Interviewer: How does an antibody grip a surface that mixes acidic side chains, hydrophobic patches and arginines? That is the problem posed by this mostly helical site on an acyl carrier protein from Actinomycetes.

The target is: MSTEVVVEVVAQLLDVDEEELTAQRPLAAIAGWDSVNSLRVLVYLERELNVSLDYERFVAAQTVGDLAAITADAQRAGARP

The starting antibody Fv is: VH: QVQLQQSGPRLVRPSQTLSLTCAISGDSISTSNIAWSWIRQSPSRGLEWLGRTTVGSSGRNYYAVSVKSRITVNPDTSRNQFTLQLNSVTPEDTALYYCARAPLRASSGFGIDYWGQGTLVTVSS VL: QSALTQPASVSGSPGQSITISCTGTSSEVGLFEFLSWYQQHPDKAPKVLLYDVSKRPSGVSSRFSGSKSGNTASLTISGLQAEDQADYHCSSPRLPSGYVFGGGTKLTVL

Designer: All structures and binding effects here are computed, and only experiments could confirm them. Numbering is sequential along each chain, and residues without a heavy-chain or light-chain label are the target's.

Interviewer: What comes of heavy-chain R105→W with light-chain L95→M?

Designer: The arginine hydrogen-bonds to the backbone of A11 and V16, and the leucine rests against L13 and Y44. The pair brings a large predicted loss against the parent, the best design so far. No reliable pose emerges to show which change is responsible.

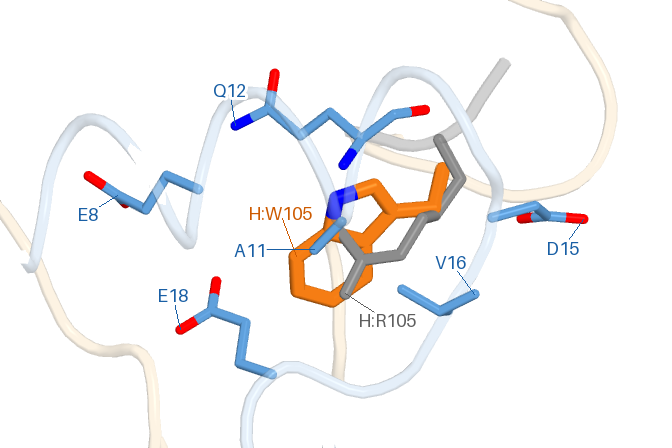
Heavy-chain R105→W is overlaid on the parent's pose near A11, D15 and V16, with the old side chain gray, the new orange and target residues blue. Only one of the repeated predictions is pictured each time, with dashes for its possible hydrogen bonds; the text counts only contacts that most of the models share.

Interviewer: And light-chain L31→Y and F32→W?

Designer: The leucine's backbone hydrogen-bonds to R40, while the phenylalanine lies against R40, V43 and Y44. Predicted binding is about level, so the parent stays. The tyrosine meets V43, and the tryptophan only grazes Y44 and R47. New salt bridges, including light-chain E33 to R40, may offset the lost packing.

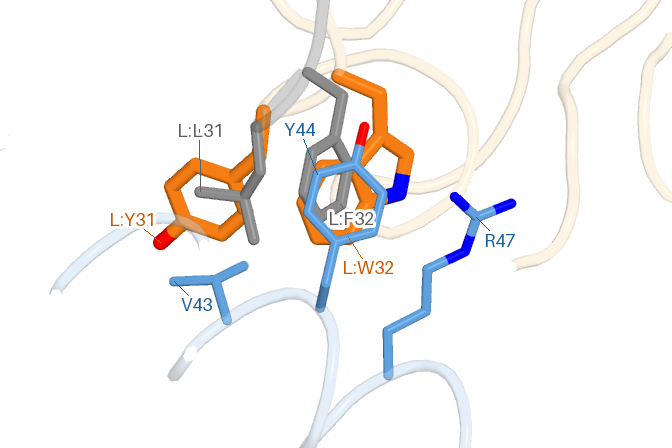
Light-chain L31→Y and F32→W appear by V43, Y44 and R47, with the parent overlaid on the new pose.

Interviewer: What about heavy-chain T54→R and F110→L?

Designer: The threonine has no stable contact, and the phenylalanine just brushes Q12. This variant is predicted to bind better and becomes the parent. The arginine forms salt bridges with E8 and E18, while the leucine has no lasting partner. Charge pairing is the likely benefit, though neither change is tested alone.

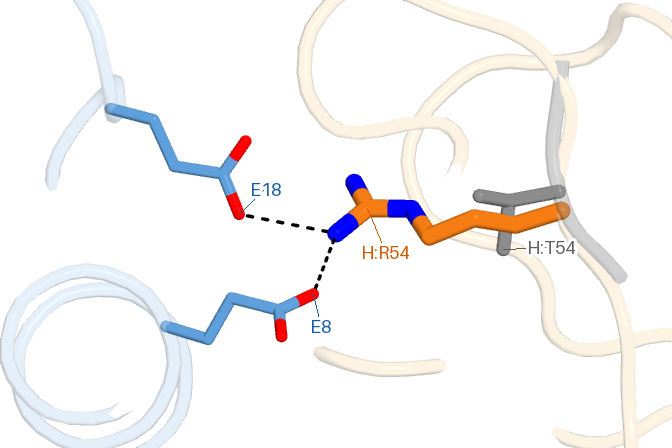
Heavy-chain T54→R is shown with E8 and E18.

Interviewer: How does heavy-chain S107→Y fare with light-chain F32→S?

Designer: The original serine hydrogen-bonds to D15, and the phenylalanine covers R40, V43 and Y44. The variant scores far below the parent. Its pose is uncertain, but crowding near D15 or removing the light-chain aromatic ring could be costly.

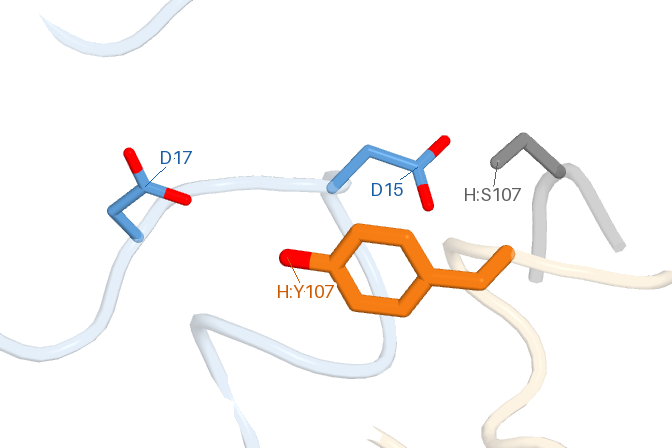
Heavy-chain S107→Y is overlaid on the parent's pose beside D15 and D17.

Interviewer: And heavy-chain S58→G with light-chain R94→E?

Designer: The serine skims E8 and E18, and the arginine lies against R47 despite their like charges. The predicted loss is large, with no dependable pose to explain it. Offering R47 an opposite charge looks attractive, but is not enough in this pairing.

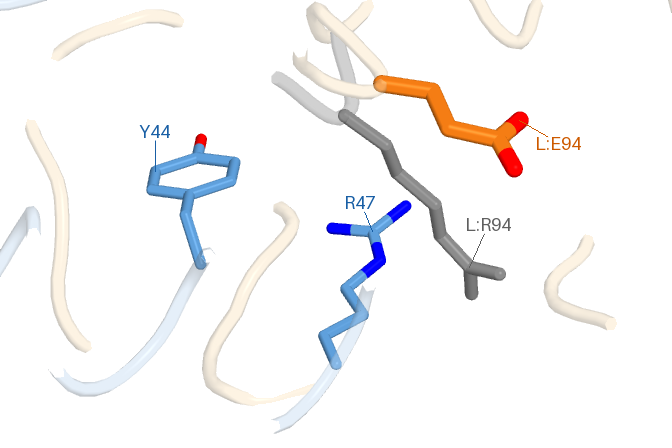
Light-chain R94→E is shown with Y44 and R47.

Interviewer: What do heavy-chain S58→R and S108→K do?

Designer: The first serine still skims E8 and E18, and the second has no regular partner. There is a predicted gain, and both changes carry forward. The arginine settles against E18, while the lysine makes no stable contact. Extra positive charge plausibly suits this acidic surface even without a new salt bridge.

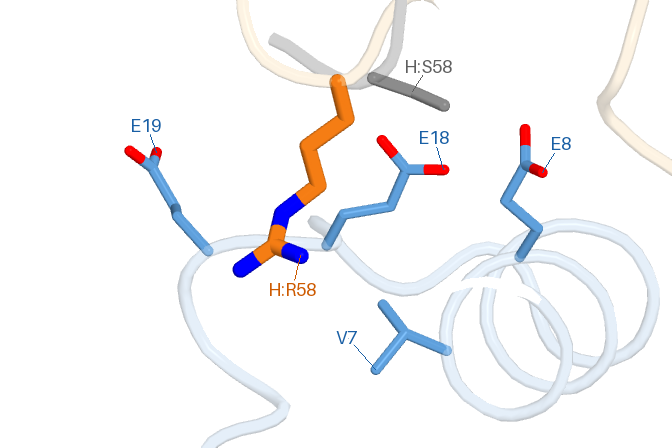
Heavy-chain S58→R appears among V7, E8, E18 and E19.

Interviewer: How about heavy-chain R52→K with light-chain L31→I?

Designer: The arginine forms a salt bridge with E8. The leucine touches L39 and R40, and its backbone bonds to R40. The variant is predicted to bind much worse. The lysine lets go of E8, as does heavy-chain R54, and the isoleucine shifts to V43. Together, these conservative swaps may unsettle both regions.

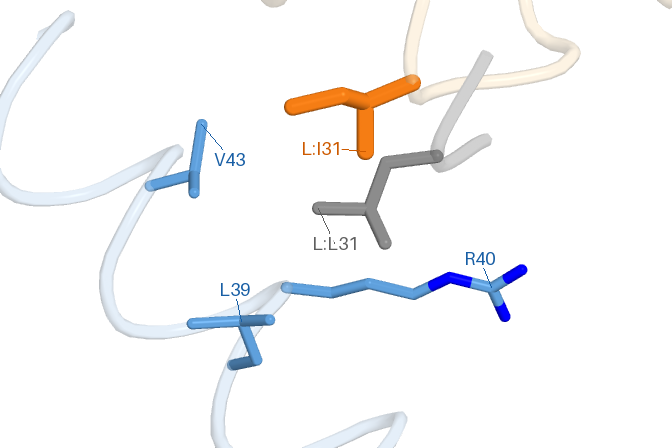
Light-chain L31→I is shown with L39, R40 and V43.

Interviewer: What happens with heavy-chain R60→K and R105→L?

Designer: The first arginine pairs with E4, while the second touches A11 and D15 and bonds to the V16 backbone. A large predicted loss follows, and the pose is unresolved. Leucine's side chain cannot donate that hydrogen bond and has no charge, which may contribute.

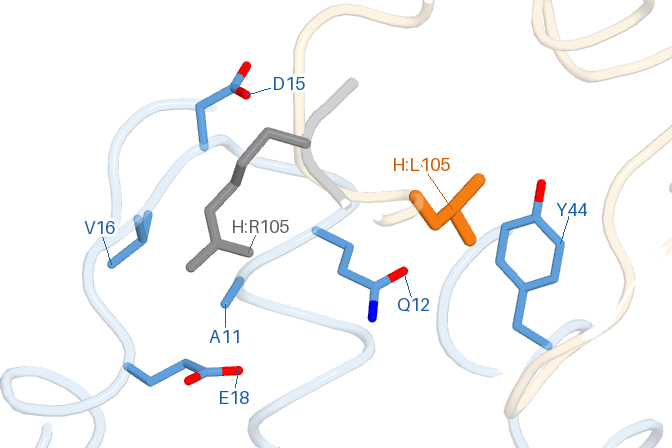
Heavy-chain R105→L is overlaid on the parent's pose near A11, D15 and V16.

Interviewer: And light-chain L95→I and S97→R?

Designer: The leucine nestles among V9, Q12, L13 and Y44, and the serine hardly reaches E48. This round scores far below the parent. The arginine gains a salt bridge to E48, but the isoleucine misses L13, and heavy-chain R105 loses its bond to V16. The disturbed fit seems to outweigh the added charge pair.

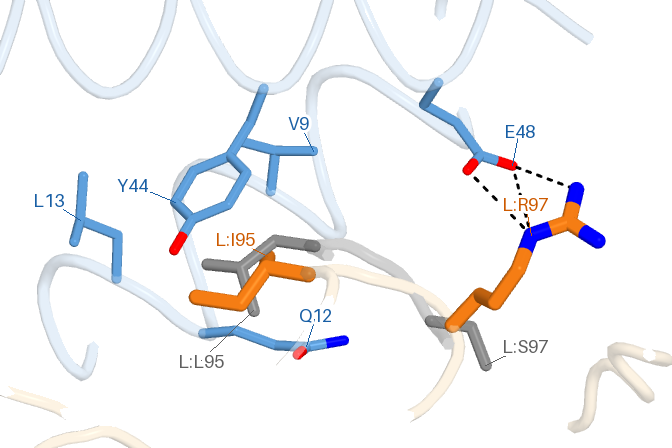
Light-chain L95→I and S97→R appear with V9, Q12, L13, Y44 and E48.

Interviewer: What of heavy-chain R54→G with light-chain L31→T?

Designer: The arginine bridges E8 and E18, and the leucine contacts L39 and R40. Predicted binding is far worse. Glycine has no side chain to reach the glutamates, and threonine only brushes R40, so lost charge pairing and lost packing may both matter.

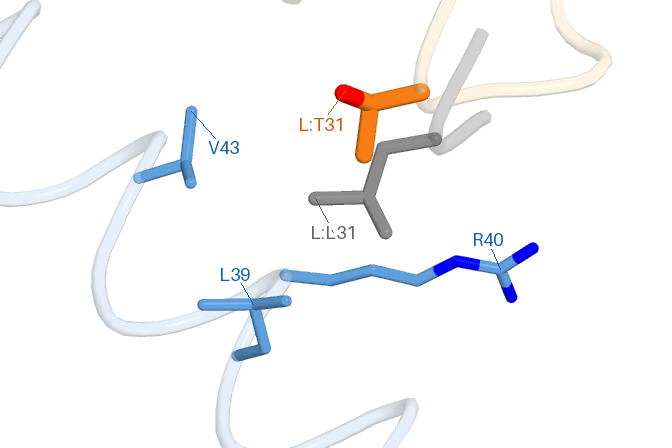
Light-chain L31→T is shown with L39, R40 and V43.

Interviewer: How does heavy-chain L104→G do with light-chain R94→D?

Designer: The leucine leans on Q12 and the arginine on R47. The result is a large predicted loss, without a trustworthy pose. Both acidic replacements of light-chain R94 accompany losses, hinting that its packing is useful, but each comes with a new glycine that could loosen a loop.

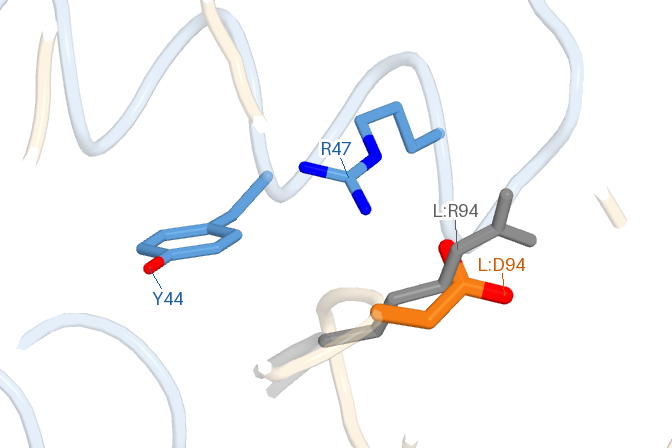
Light-chain R94→D is overlaid on the parent's pose by Y44 and R47.

Interviewer: And heavy-chain N33→G and R54→S?

Designer: The asparagine has no persistent contact, whereas the arginine pairs with E8 and E18. The variant scores far below the parent and has no clear pose. Serine is short and neutral, so losing those salt bridges is a plausible cause.

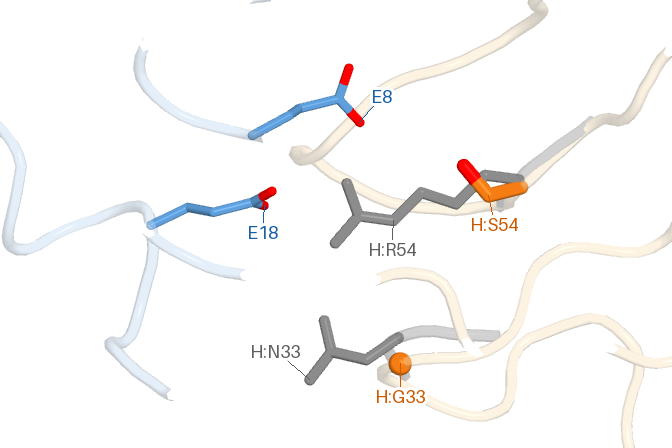
Heavy-chain N33→G and R54→S are overlaid on the parent's pose with E8 and E18.

Interviewer: What about light-chain E28→D and V29→I?

Designer: The glutamate only grazes R47, and the valine has no stable contact. The pair scores above the parent and replaces it. The aspartate forms a salt bridge with R47, perhaps because its shorter side chain positions the carboxylate better. The isoleucine finds no steady partner, though it could help shape the loop.

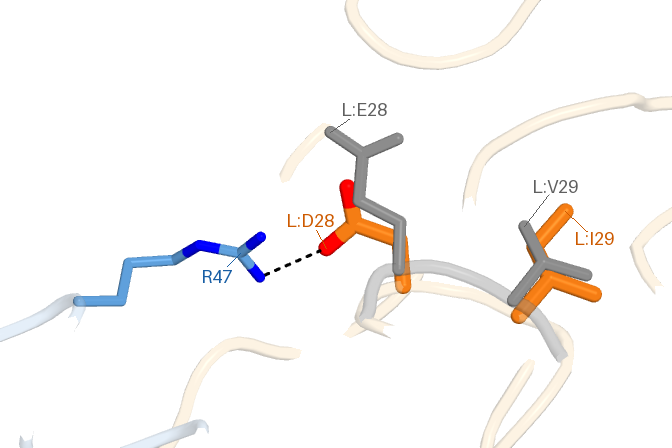
Light-chain E28→D and V29→I are shown with R47.

Interviewer: How do heavy-chain R52→H and R105→K compare?

Designer: The first arginine pairs with E8, and the second bonds to the backbone of A11 and V16. The prediction is essentially unchanged, and the parent stays. Histidine gives up E8, so that salt bridge appears dispensable here. Lysine still touches A11 and bonds to V16, suggesting that another long, positive donor can serve.

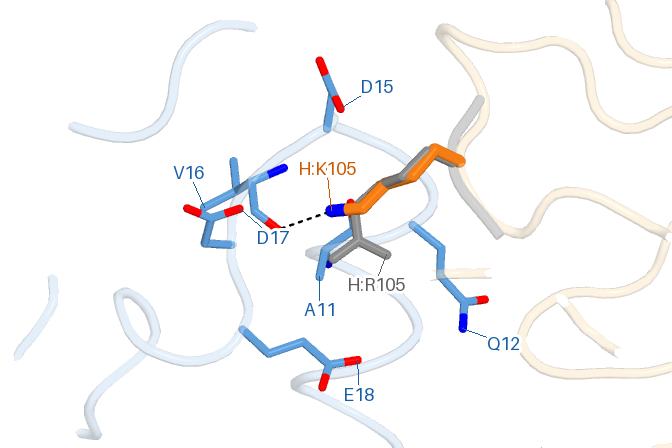
Heavy-chain R105→K appears near A11, D15 and V16.

Interviewer: And heavy-chain R60→Y with light-chain S27→R?

Designer: The old arginine now only skims M1, E4, V5 and E8, and the serine hydrogen-bonds to R47. The variant scores about even with the parent and is not kept. The tyrosine remains peripheral, while the new arginine pairs with E46, touches V43 and keeps a backbone bond to R47. Heavy-chain Y62 loses its hydrogen bond to E8, possibly cancelling the benefit.

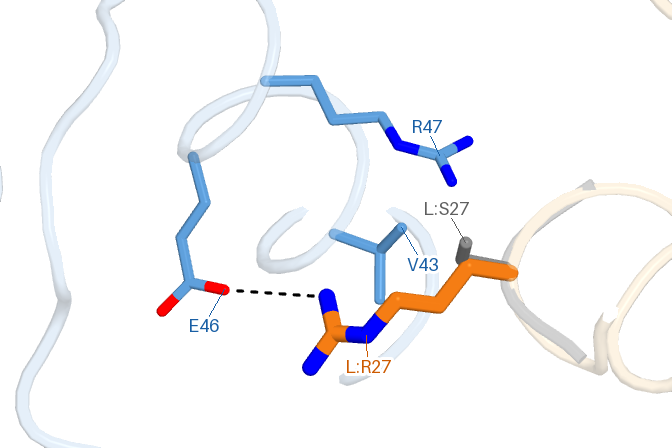
Light-chain S27→R is shown with V43, E46 and R47.

Interviewer: What comes of heavy-chain R58→S with light-chain P96→L?

Designer: The arginine rests on E18. The proline fits against V5, E8, V9 and E48, with a backbone bond to Q12. This variant is predicted to bind worse. The serine hydrogen-bonds to E18, and the leucine keeps V5 and E48 but loses the rest. Proline's compact ring may fit better, though the lost positive charge could also count.

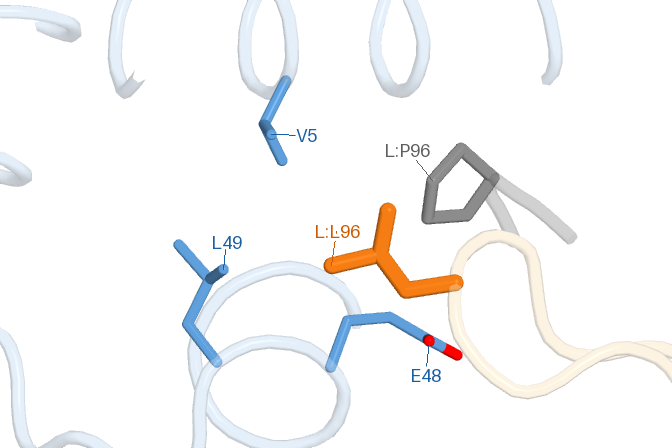
Light-chain P96→L appears by V5, E48 and L49, with the parent overlaid on the new pose.

Interviewer: Which design comes out best?

Designer: The one carrying heavy-chain T54→R, S58→R, S108→K and F110→L, plus light-chain E28→D and V29→I. It is predicted to bind far better than the start, with a confidently modelled interface.

Its sequence is: VH: QVQLQQSGPRLVRPSQTLSLTCAISGDSISTSNIAWSWIRQSPSRGLEWLGRTRVGSRGRNYYAVSVKSRITVNPDTSRNQFTLQLNSVTPEDTALYYCARAPLRASKGLGIDYWGQGTLVTVSS VL: QSALTQPASVSGSPGQSITISCTGTSSDIGLFEFLSWYQQHPDKAPKVLLYDVSKRPSGVSSRFSGSKSGNTASLTISGLQAEDQADYHCSSPRLPSGYVFGGGTKLTVL

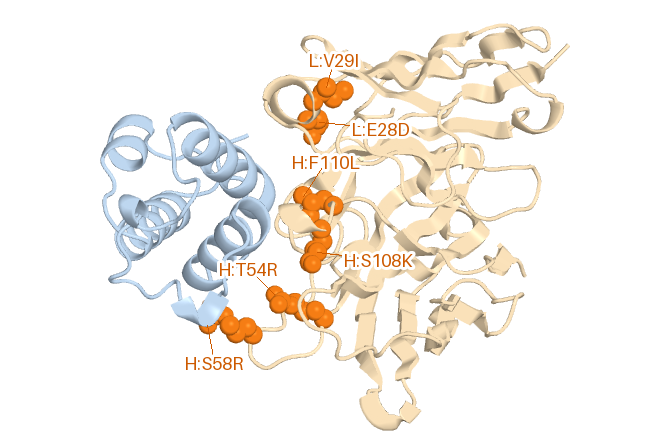
The whole final complex shows the target pale blue and the binder pale orange, with side chains that differ from the start as orange spheres.

Interviewer: So what does this target want from a binder?

Designer: The predictions favor positive side chains facing E8 and E18, especially arginine at heavy-chain 54 and probably 58. They favor a long, positive donor at heavy-chain 105 for the V16 backbone, and aspartate at light-chain 28 for R47. The best design also keeps the small, polar heavy-chain S107 at D15, and heavy-chain Y62 and L104 against E8 and Q12 respectively. Hydrophobic packing comes from light-chain L31 and F32 around R40, and light-chain L95 and P96 across V5, V9, L13 and Y44.

The predictions argue against shrinking heavy-chain 54, putting hydrophobic residues at heavy-chain 105, making light-chain 94 acidic, or trading close packing for a salt bridge. Since every round pairs its changes, each single-position preference remains an inference.